Editing a nanobody against EspG

The starting design was a 122-residue nanobody modelled against the bacterial ESX secretion-associated protein EspG. Nothing was measured experimentally: all structures and binding effects were computed predictions.

Target sequence: MRFALSRLEFDLCWEHLKLGEYPTILTISSHGATSDERRALLAGAWRGLAARGLVERSDLDPRLAGWLELLARPEREVDARLRLDDGPRIRAVAAARRGHAVLAMLTTETLVLQRIDESGLADAVVSLLPTHQTPRSRSISLLATDLEKAASVAGASASKMELALRDNGVPRPDAQKIASVLGGVTRMGQFGTAVRPLRNGSPGPRVRGPYAVSFYDTEEGRWQFTRRPSGDGRDWSTLSPADHQRLVHSVSELLSATG

Starting nanobody: QVQLVESGGGLVQAGGSLRLSCAASGLAFFVFATGWFRQAPGKEREFVAAILLGGSTNYADSVKGRFTISRDNSKNTQYLQMNSLKPEDTAVYYCAASFSLNFRNARFYDYWGQGTQVTVSS

Predicted structure:
Amino acid sequence: MRFALSRLEFDLCWEHLKLGEYPTILTISSHGATSDERRALLAGAWRGLAARGLVERSDLDPRLAGWLELLARPEREVDARLRLDDGPRIRAVAAARRGHAVLAMLTTETLVLQRIDESGLADAVVSLLPTHQTPRSRSISLLATDLEKAASVAGASASKMELALRDNGVPRPDAQKIASVLGGVTRMGQFGTAVRPLRNGSPGPRVRGPYAVSFYDTEEGRWQFTRRPSGDGRDWSTLSPADHQRLVHSVSELLSATG
Amino acid sequence: QVQLVESGGGLVQAGGSLRLSCAASGLAFFVFATGWFRQAPGKEREFVAAILLGGSTNYADSVKGRFTISRDNSKNTQYLQMNSLKPEDTAVYYCAASFSLNFRNARFYDYWGQGTQVTVSS
Repeated sequence: MRFALSRLEFDLCWEHLKLGEYPTILTISSHGATSDERRALLAGAWRGLAARGLVERSDLDPRLAGWLELLARPEREVDARLRLDDGPRIRAVAAARRGHAVLAMLTTETLVLQRIDESGLADAVVSLLPTHQTPRSRSISLLATDLEKAASVAGASASKMELALRDNGVPRPDAQKIASVLGGVTRMGQFGTAVRPLRNGSPGPRVRGPYAVSFYDTEEGRWQFTRRPSGDGRDWSTLSPADHQRLVHSVSELLSATG
Repeated sequence: QVQLVESGGGLVQAGGSLRLSCAASGLAFFVFATGWFRQAPGKEREFVAAILLGGSTNYADSVKGRFTISRDNSKNTQYLQMNSLKPEDTAVYYCAASFSLNFRNARFYDYWGQGTQVTVSS
């Protein structure tokens, strides 16, 4: 089951349901330069929704309404910000509340809503990625500060990046790989998490995950990248070959660590 | 909501100084770099300066030694101090945030401010 809304229809539905502020990942601009223009635009969009059978007796379709209400105050969510081509980024969120879950995907033109399994939030967002191969390579971990110092020295130059990493004590094969991956990114994105525990039926404060899971696609394949706090008080960066299951595992691990 | 808001632009004579500010909200965990880009009429956006999450900085060659980027984590705000301004520094300046260490290329920035005009007169 699936709904597709224009941005104007989304704006209308959100206001009609009185849901308040948008979730950050789904924020859009208000339509209409004046109150009169806005009212006319929303009235037209309402008639359009009615013609599509999504309005009955001044009420939105109950499933559409229920999914938008879920998106407004989820108990658990995984968000994604994806750059998959030269076009606009895709913003997505997989959100769950009380045994129900919805995937929302927002482009420049439309919001697409789809029912998903509440146990599959990470899988839903990772499944938005195109198929890509997994590099045959080892994972590389290093202090985040060493990586950042090298990046700041190198600017955009892959050869300077390799040299700067080696100056920080990174072995040559690892330095070459990091420089090659960062210099060759064609698609990228980041997955984040948040939870909002309920107290007596009311949502509590939203708590975000302690880090994010990034992916980078290169000609060689798909890489996962994280910068994570460690027990030693320092952040570590890790660059790893990644297939679908590894990304899903990493995002699920982040979700379990959130809260 | 995630938002970047620039301020501090304006008109200044060559040789003068300006300080740009960029206030951010909703970016705390997953940003690897914040930076400044500028765009003169008819030109592509070009990199100016960046500060990485750990505090390391990088500058375009054209501004190195004249501009300083800094950050106040308590205010979730970054600053670009621009000294010894030249007419060629005239542009709209954009604050931006990236989820990638590829901080010199605009395509790796996911959040952008609306821009603030800087005009340097001779």

Residues are numbered sequentially along each chain, not by an antibody scheme. All three binding loops met the target. In CDR1, Phe29, Phe30 and Phe32 lay against target Arg208, Gln190 and Phe225, respectively. CDR2 rested on the target helix bearing Glu148 and Ser152. CDR3 stretched from that helix across target Met188 to a basic patch that included Arg81, Arg83 and Arg89. Each trial was built on, and compared with, the best design so far, called the reference.

Trial 1. The predicted effect of L52F with F108W on binding was favorable. In CDR2, Phe52 kept the leucine's contacts with target Glu148 and Ser152 and added Ala151. In CDR3, Trp108 stayed against target Met188 but exchanged Val185 for Arg83. The larger rings may have covered the helix and the arginine better, although neither edit was tested alone. Both were carried forward.

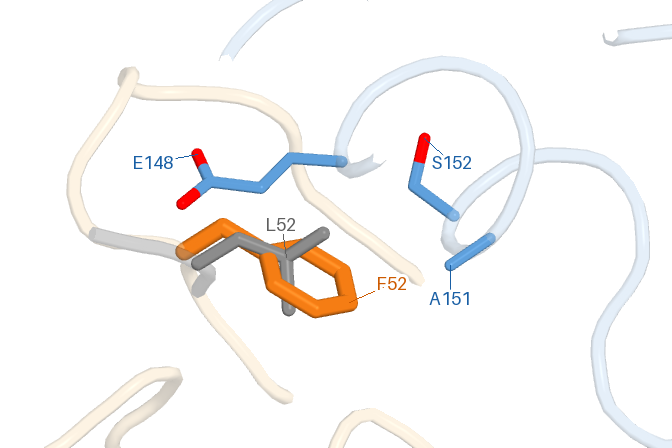
L52F beside target Glu148, Ala151 and Ser152, with the old side chain gray, the new one orange and target residues blue. Dashes in these pictures mark polar contacts in a single prediction; the text goes by what most predictions agree on, which may be fewer bonds.

Trial 2. By the prediction, V31R was a large loss for binding. Val31 in CDR1 had made no consistent target contact, yet the arginine variant could not be placed reliably. A long, charged side chain may have been hard to accommodate there, but no contact established the cause. Valine was retained.

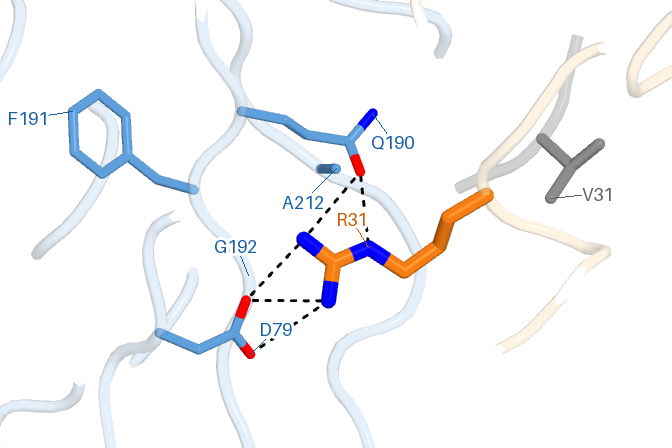
V31R near target Asp79, Gln190 and Phe191.

Trial 3. With F30Y in place, the binder was predicted to underperform the reference. Tyr30 in CDR1 preserved the packing and backbone hydrogen bond with target Gln190, reached Tyr211 and Ala212, and hydrogen-bonded to Arg208. These added contacts did not explain the loss; possibly burying the hydroxyl cost more than its bond repaid. The edit was dropped.

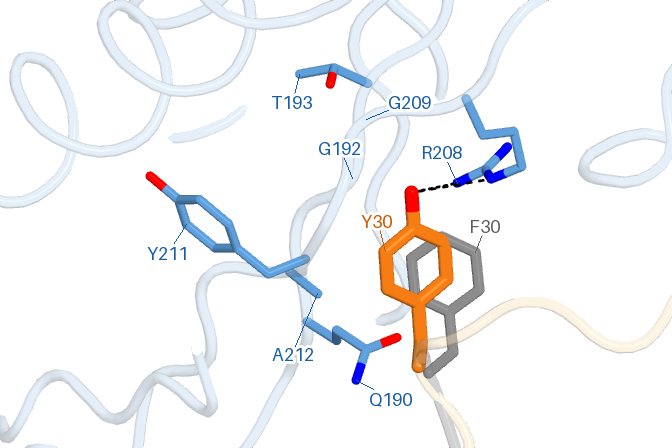
F30Y among target Gln190, Arg208, Tyr211 and Ala212.

Trial 4. The F32Y variant's computed affinity for the target was roughly maintained. Tyr32 in CDR1 still lay against target Phe225 and also met Arg227, while binder Gln1 and Leu101 lost contact with target Thr24 and Ala151, respectively. The hydroxyl seemed tolerated without net benefit, and the reference kept Phe32.

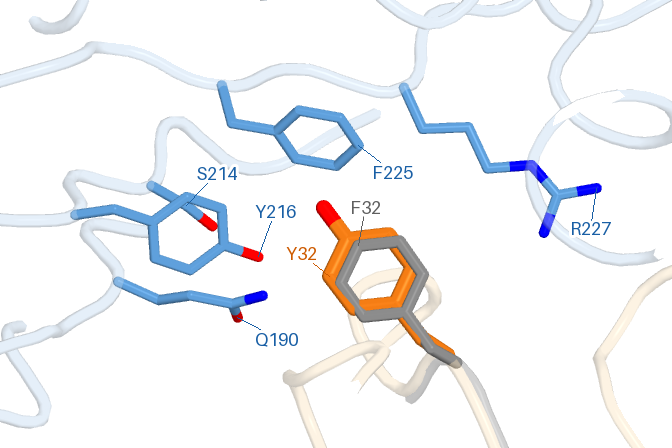
F32Y beside target Tyr216, Phe225 and Arg227.

Trial 5. The modelled effect of F30S with N58S was strongly detrimental. Binder Phe30 had rested on target Gln190, and Asn58 in CDR2 had hydrogen-bonded to the backbone of target Ser152. The variant had no dependable binding orientation. Removal of the aromatic ring was a plausible cause, but the paired edits could not be separated. Neither was kept.

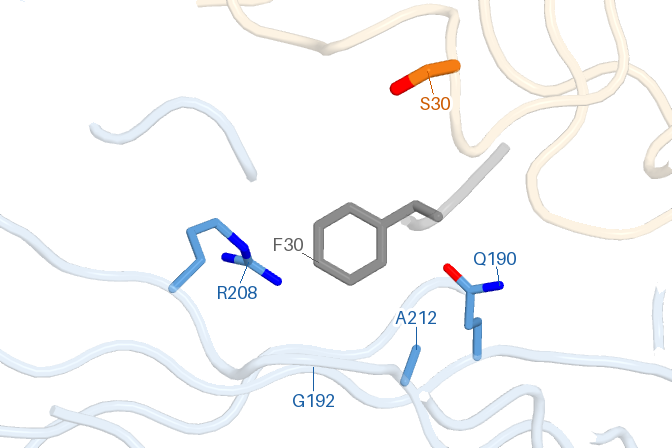
F30S near target Gln190 and Arg208, with the variant superimposed on the earlier design's pose.

Trial 6. Taken together, F30Y and W108Q were a large predicted loss for binding. Binder Phe30 had contacted target Gln190, and binder Trp108 had covered target Arg83 and Met188; the variant's placement was too uncertain to assign new contacts. Since F30Y alone had done less harm, replacing the broad indole with a polar amide probably added to the damage. Both edits were discarded.

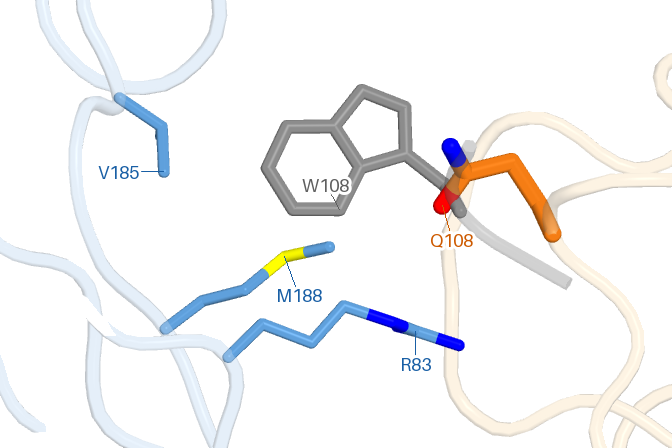
W108Q beside target Arg83, Val185 and Met188.

Trial 7. Carrying F99L, the binder appeared in the model to roughly match the reference. Phe99 in CDR3 had touched target Met188 and Gln190, whereas Leu99 touched Arg81 and Gln190. A nonpolar side chain without a ring apparently sufficed against these strands. With no clear gain, Phe99 stayed.

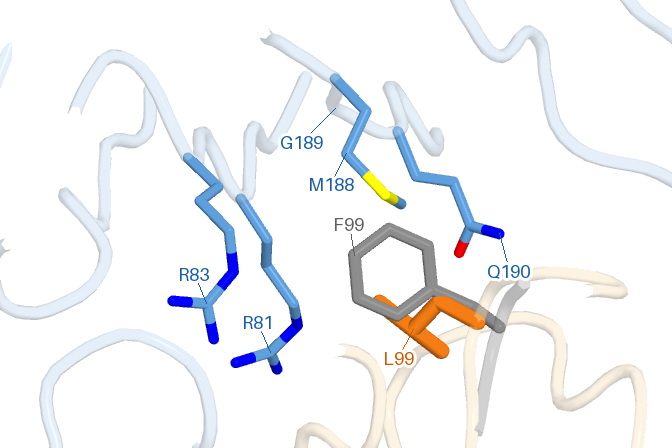
F99L among target Arg81, Met188 and Gln190.

Trial 8. The predicted affinity of the variant combining F30S and L53T decreased. Binder Ser30 hydrogen-bonded to target Gln190 but lacked the phenylalanine's packing and backbone bond. In CDR2, Leu53 had leaned on target Arg227, whereas Thr53 only grazed it and Glu148. Both edits removed nonpolar surface, which may explain the decline, and neither was adopted.

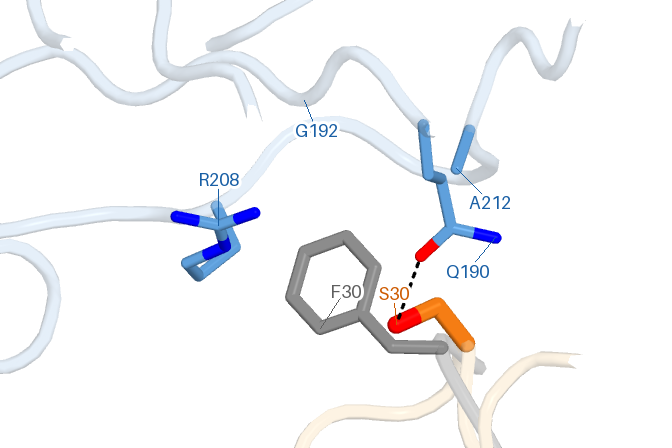
F30S beside target Gln190, Gly192, Arg208 and Ala212.

Trial 9. The computed effect of D110E on binding was favorable. Asp110 in CDR3 had formed salt bridges with target Arg83 and Arg89; Glu110 instead paired with Arg91 and lay along Arg81. Binder Leu53 also gained a backbone hydrogen bond to target Glu148, and binder Arg107 bonded to the backbone of target Asp85. The extra methylene probably positioned the same charge better among the arginines. The edit entered the reference.

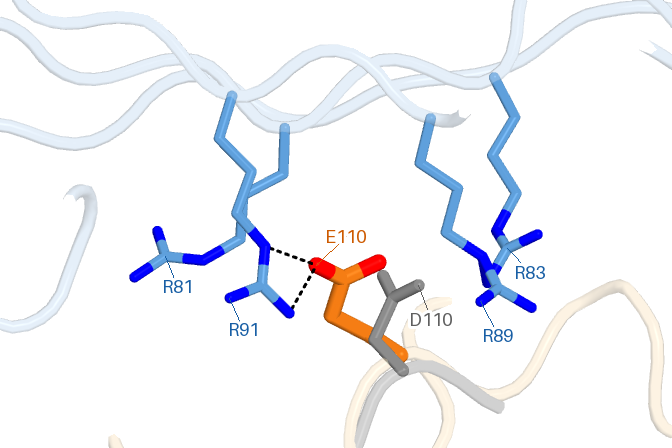
D110E among target Arg81, Arg83, Arg89 and Arg91.

Trial 10. As modelled, T57K with Y109E amounted to a severe loss for binding. Thr57 in CDR2 had only brushed target Ser152, as Tyr109 in CDR3 had target Arg83 and Arg89. No trustworthy arrangement emerged for the variant, and such light contacts did not explain why. Although a glutamate near arginines might seem complementary, this pair of new charges was rejected.

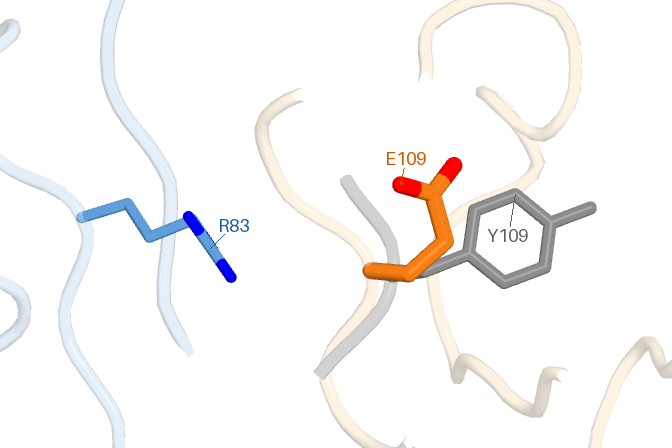
Y109E near target Arg83, with the variant superimposed on the earlier design's pose.

Trial 11. With N58S and N102L in place, the binder was expected to outbind the reference. Binder Ser58 preserved the hydrogen bond to the backbone of target Ser152 and also packed against that residue. In CDR3, Asn102 had scarcely reached target Leu182, whereas Leu102 settled against both Leu182 and Val185. Leucine plausibly suited this nonpolar patch better than an amide did, though its contribution was not isolated. Both edits were kept, so Ser58, part of the loss in trial 5, was acceptable in this setting.

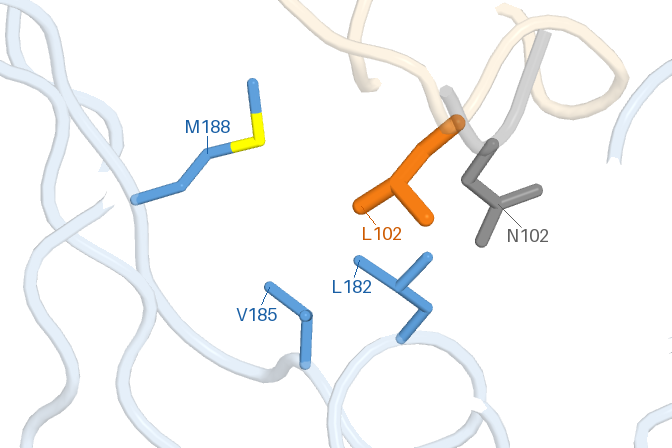
N102L beside target Leu182, Val185 and Met188.

Trial 12. The G54Y variant's predicted affinity increased. Gly54 in CDR2 had offered only a backbone hydrogen bond to target Glu148. Tyr54 retained it, packed against target Ala144, Thr145, Glu148, Arg227 and Asp235, and hydrogen-bonded to Asp235. Binder Gly55 and Ser56 gained hydrogen bonds to target Glu148, although some contacts lapsed, including that of binder Leu53 with target Arg227. The ring appeared to fill space between the target's helix and strands, and the edit was carried forward.

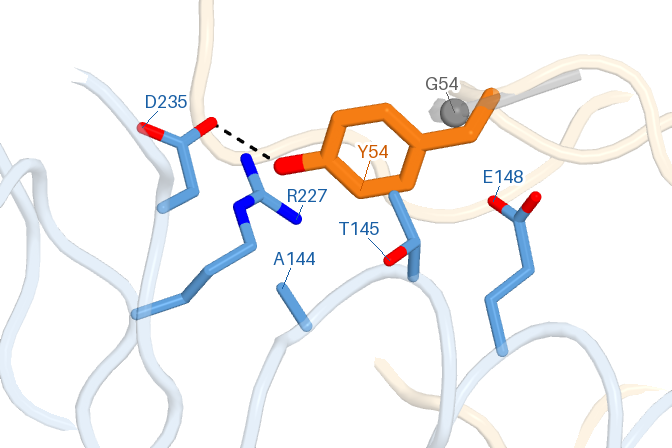
G54Y among target Ala144, Thr145, Glu148, Arg227 and Asp235.

Trial 13. The effect of S56G with S100G on computed binding was sharply detrimental. Binder Ser56 had held target Glu148 through backbone and side-chain hydrogen bonds; Gly56 made no lasting contact, and neighboring Gly55 lost its bond too. In CDR3, Ser100 had sat against target Met188 and Tyr216, which Gly100 hardly reached. Lost contacts and greater loop flexibility may both have contributed. The serines were retained.

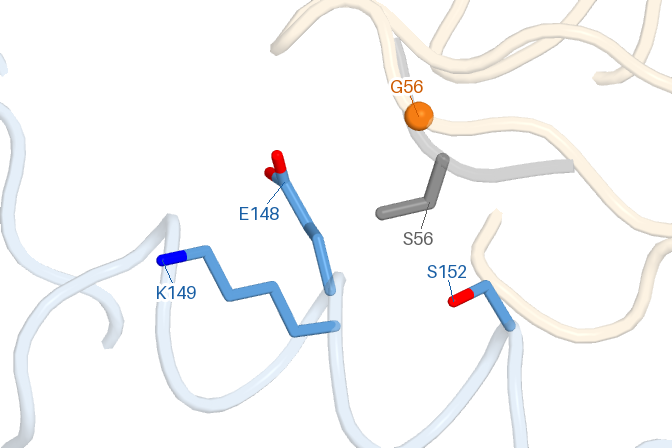
S56G beside target Glu148, Lys149 and Ser152.

Trial 14. In the prediction, F29D was essentially a non-event for binding. Phe29 in CDR1 had lain along the target loop from Gly209 to Ala212 and made a backbone hydrogen bond to target Arg227. Asp29 merely skimmed that arginine, while binder Leu53 regained contact with it. The ring's contacts seemed to contribute little overall, but the edit offered no advantage and was left out.

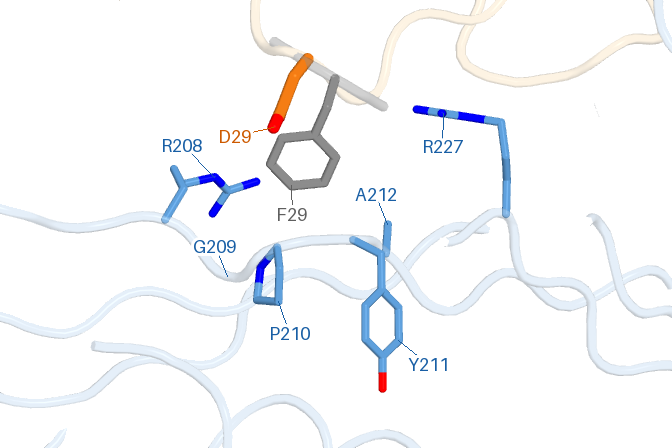
F29D near target Arg208 through Ala212 and Arg227.

Trial 15. With S56R and F103V in place, the binder was predicted to fall far short of the reference. It sat differently on the target, with binder Arg56 forming a salt bridge to target Asp235 in place of the serine's bonds to Glu148. In CDR3, Phe103 had covered target Ser152 and Gly155, whereas Val103 found no stable partner. Weakening both holds on the helical region may have allowed the shift. Neither edit was kept.

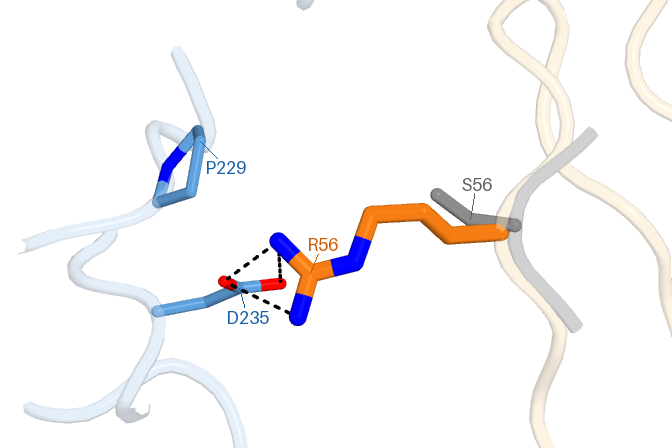
S56R near target Pro229 and Asp235, with the old binder superimposed on the new pose.

The best design was therefore that of trial 12, carrying L52F, G54Y, N58S, N102L, F108W and D110E. It was predicted to bind far better than the starting nanobody, and its interface was modelled with confidence.

Final nanobody: QVQLVESGGGLVQAGGSLRLSCAASGLAFFVFATGWFRQAPGKEREFVAAIFLYGSTSYADSVKGRFTISRDNSKNTQYLQMNSLKPEDTAVYYCAASFSLLFRNARWYEYWGQGTQVTVSS

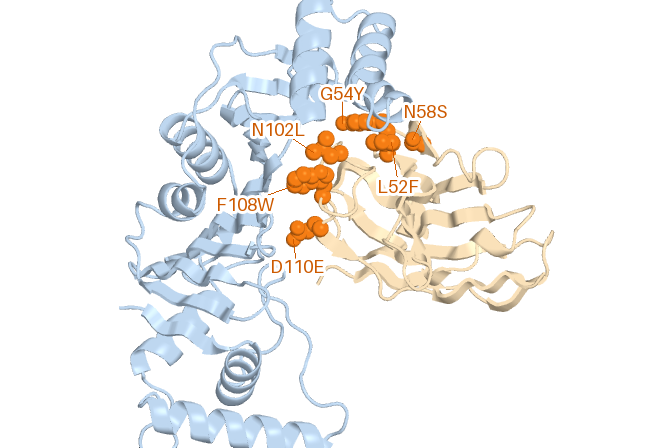
The whole final complex, with the target pale blue, the binder pale orange and side chains that differ from the start as orange spheres.

The predictions favored a binder that held both the target's helix and its strands. In CDR2, this meant tyrosine at 54 reaching target Asp235, with a small hydrogen-bonding serine at 56 facing target Glu148. In CDR3, glutamate at 110 suited the target's arginine patch better than aspartate. Aromatic rings at binder positions 52 and 108, serine at 58 and leucine at 102 were also favored, though only as parts of paired edits. In CDR1, phenylalanine remained the preferred residue at 30, while binder positions 29, 32 and 99 tolerated the replacements tried.

The predictions argued against arginine at binder position 31 and tyrosine at 30, and against the combinations that shrank Phe30, Phe103 or Trp108, put glycines at 56 and 100, or introduced lysine at 57 with glutamate at 109.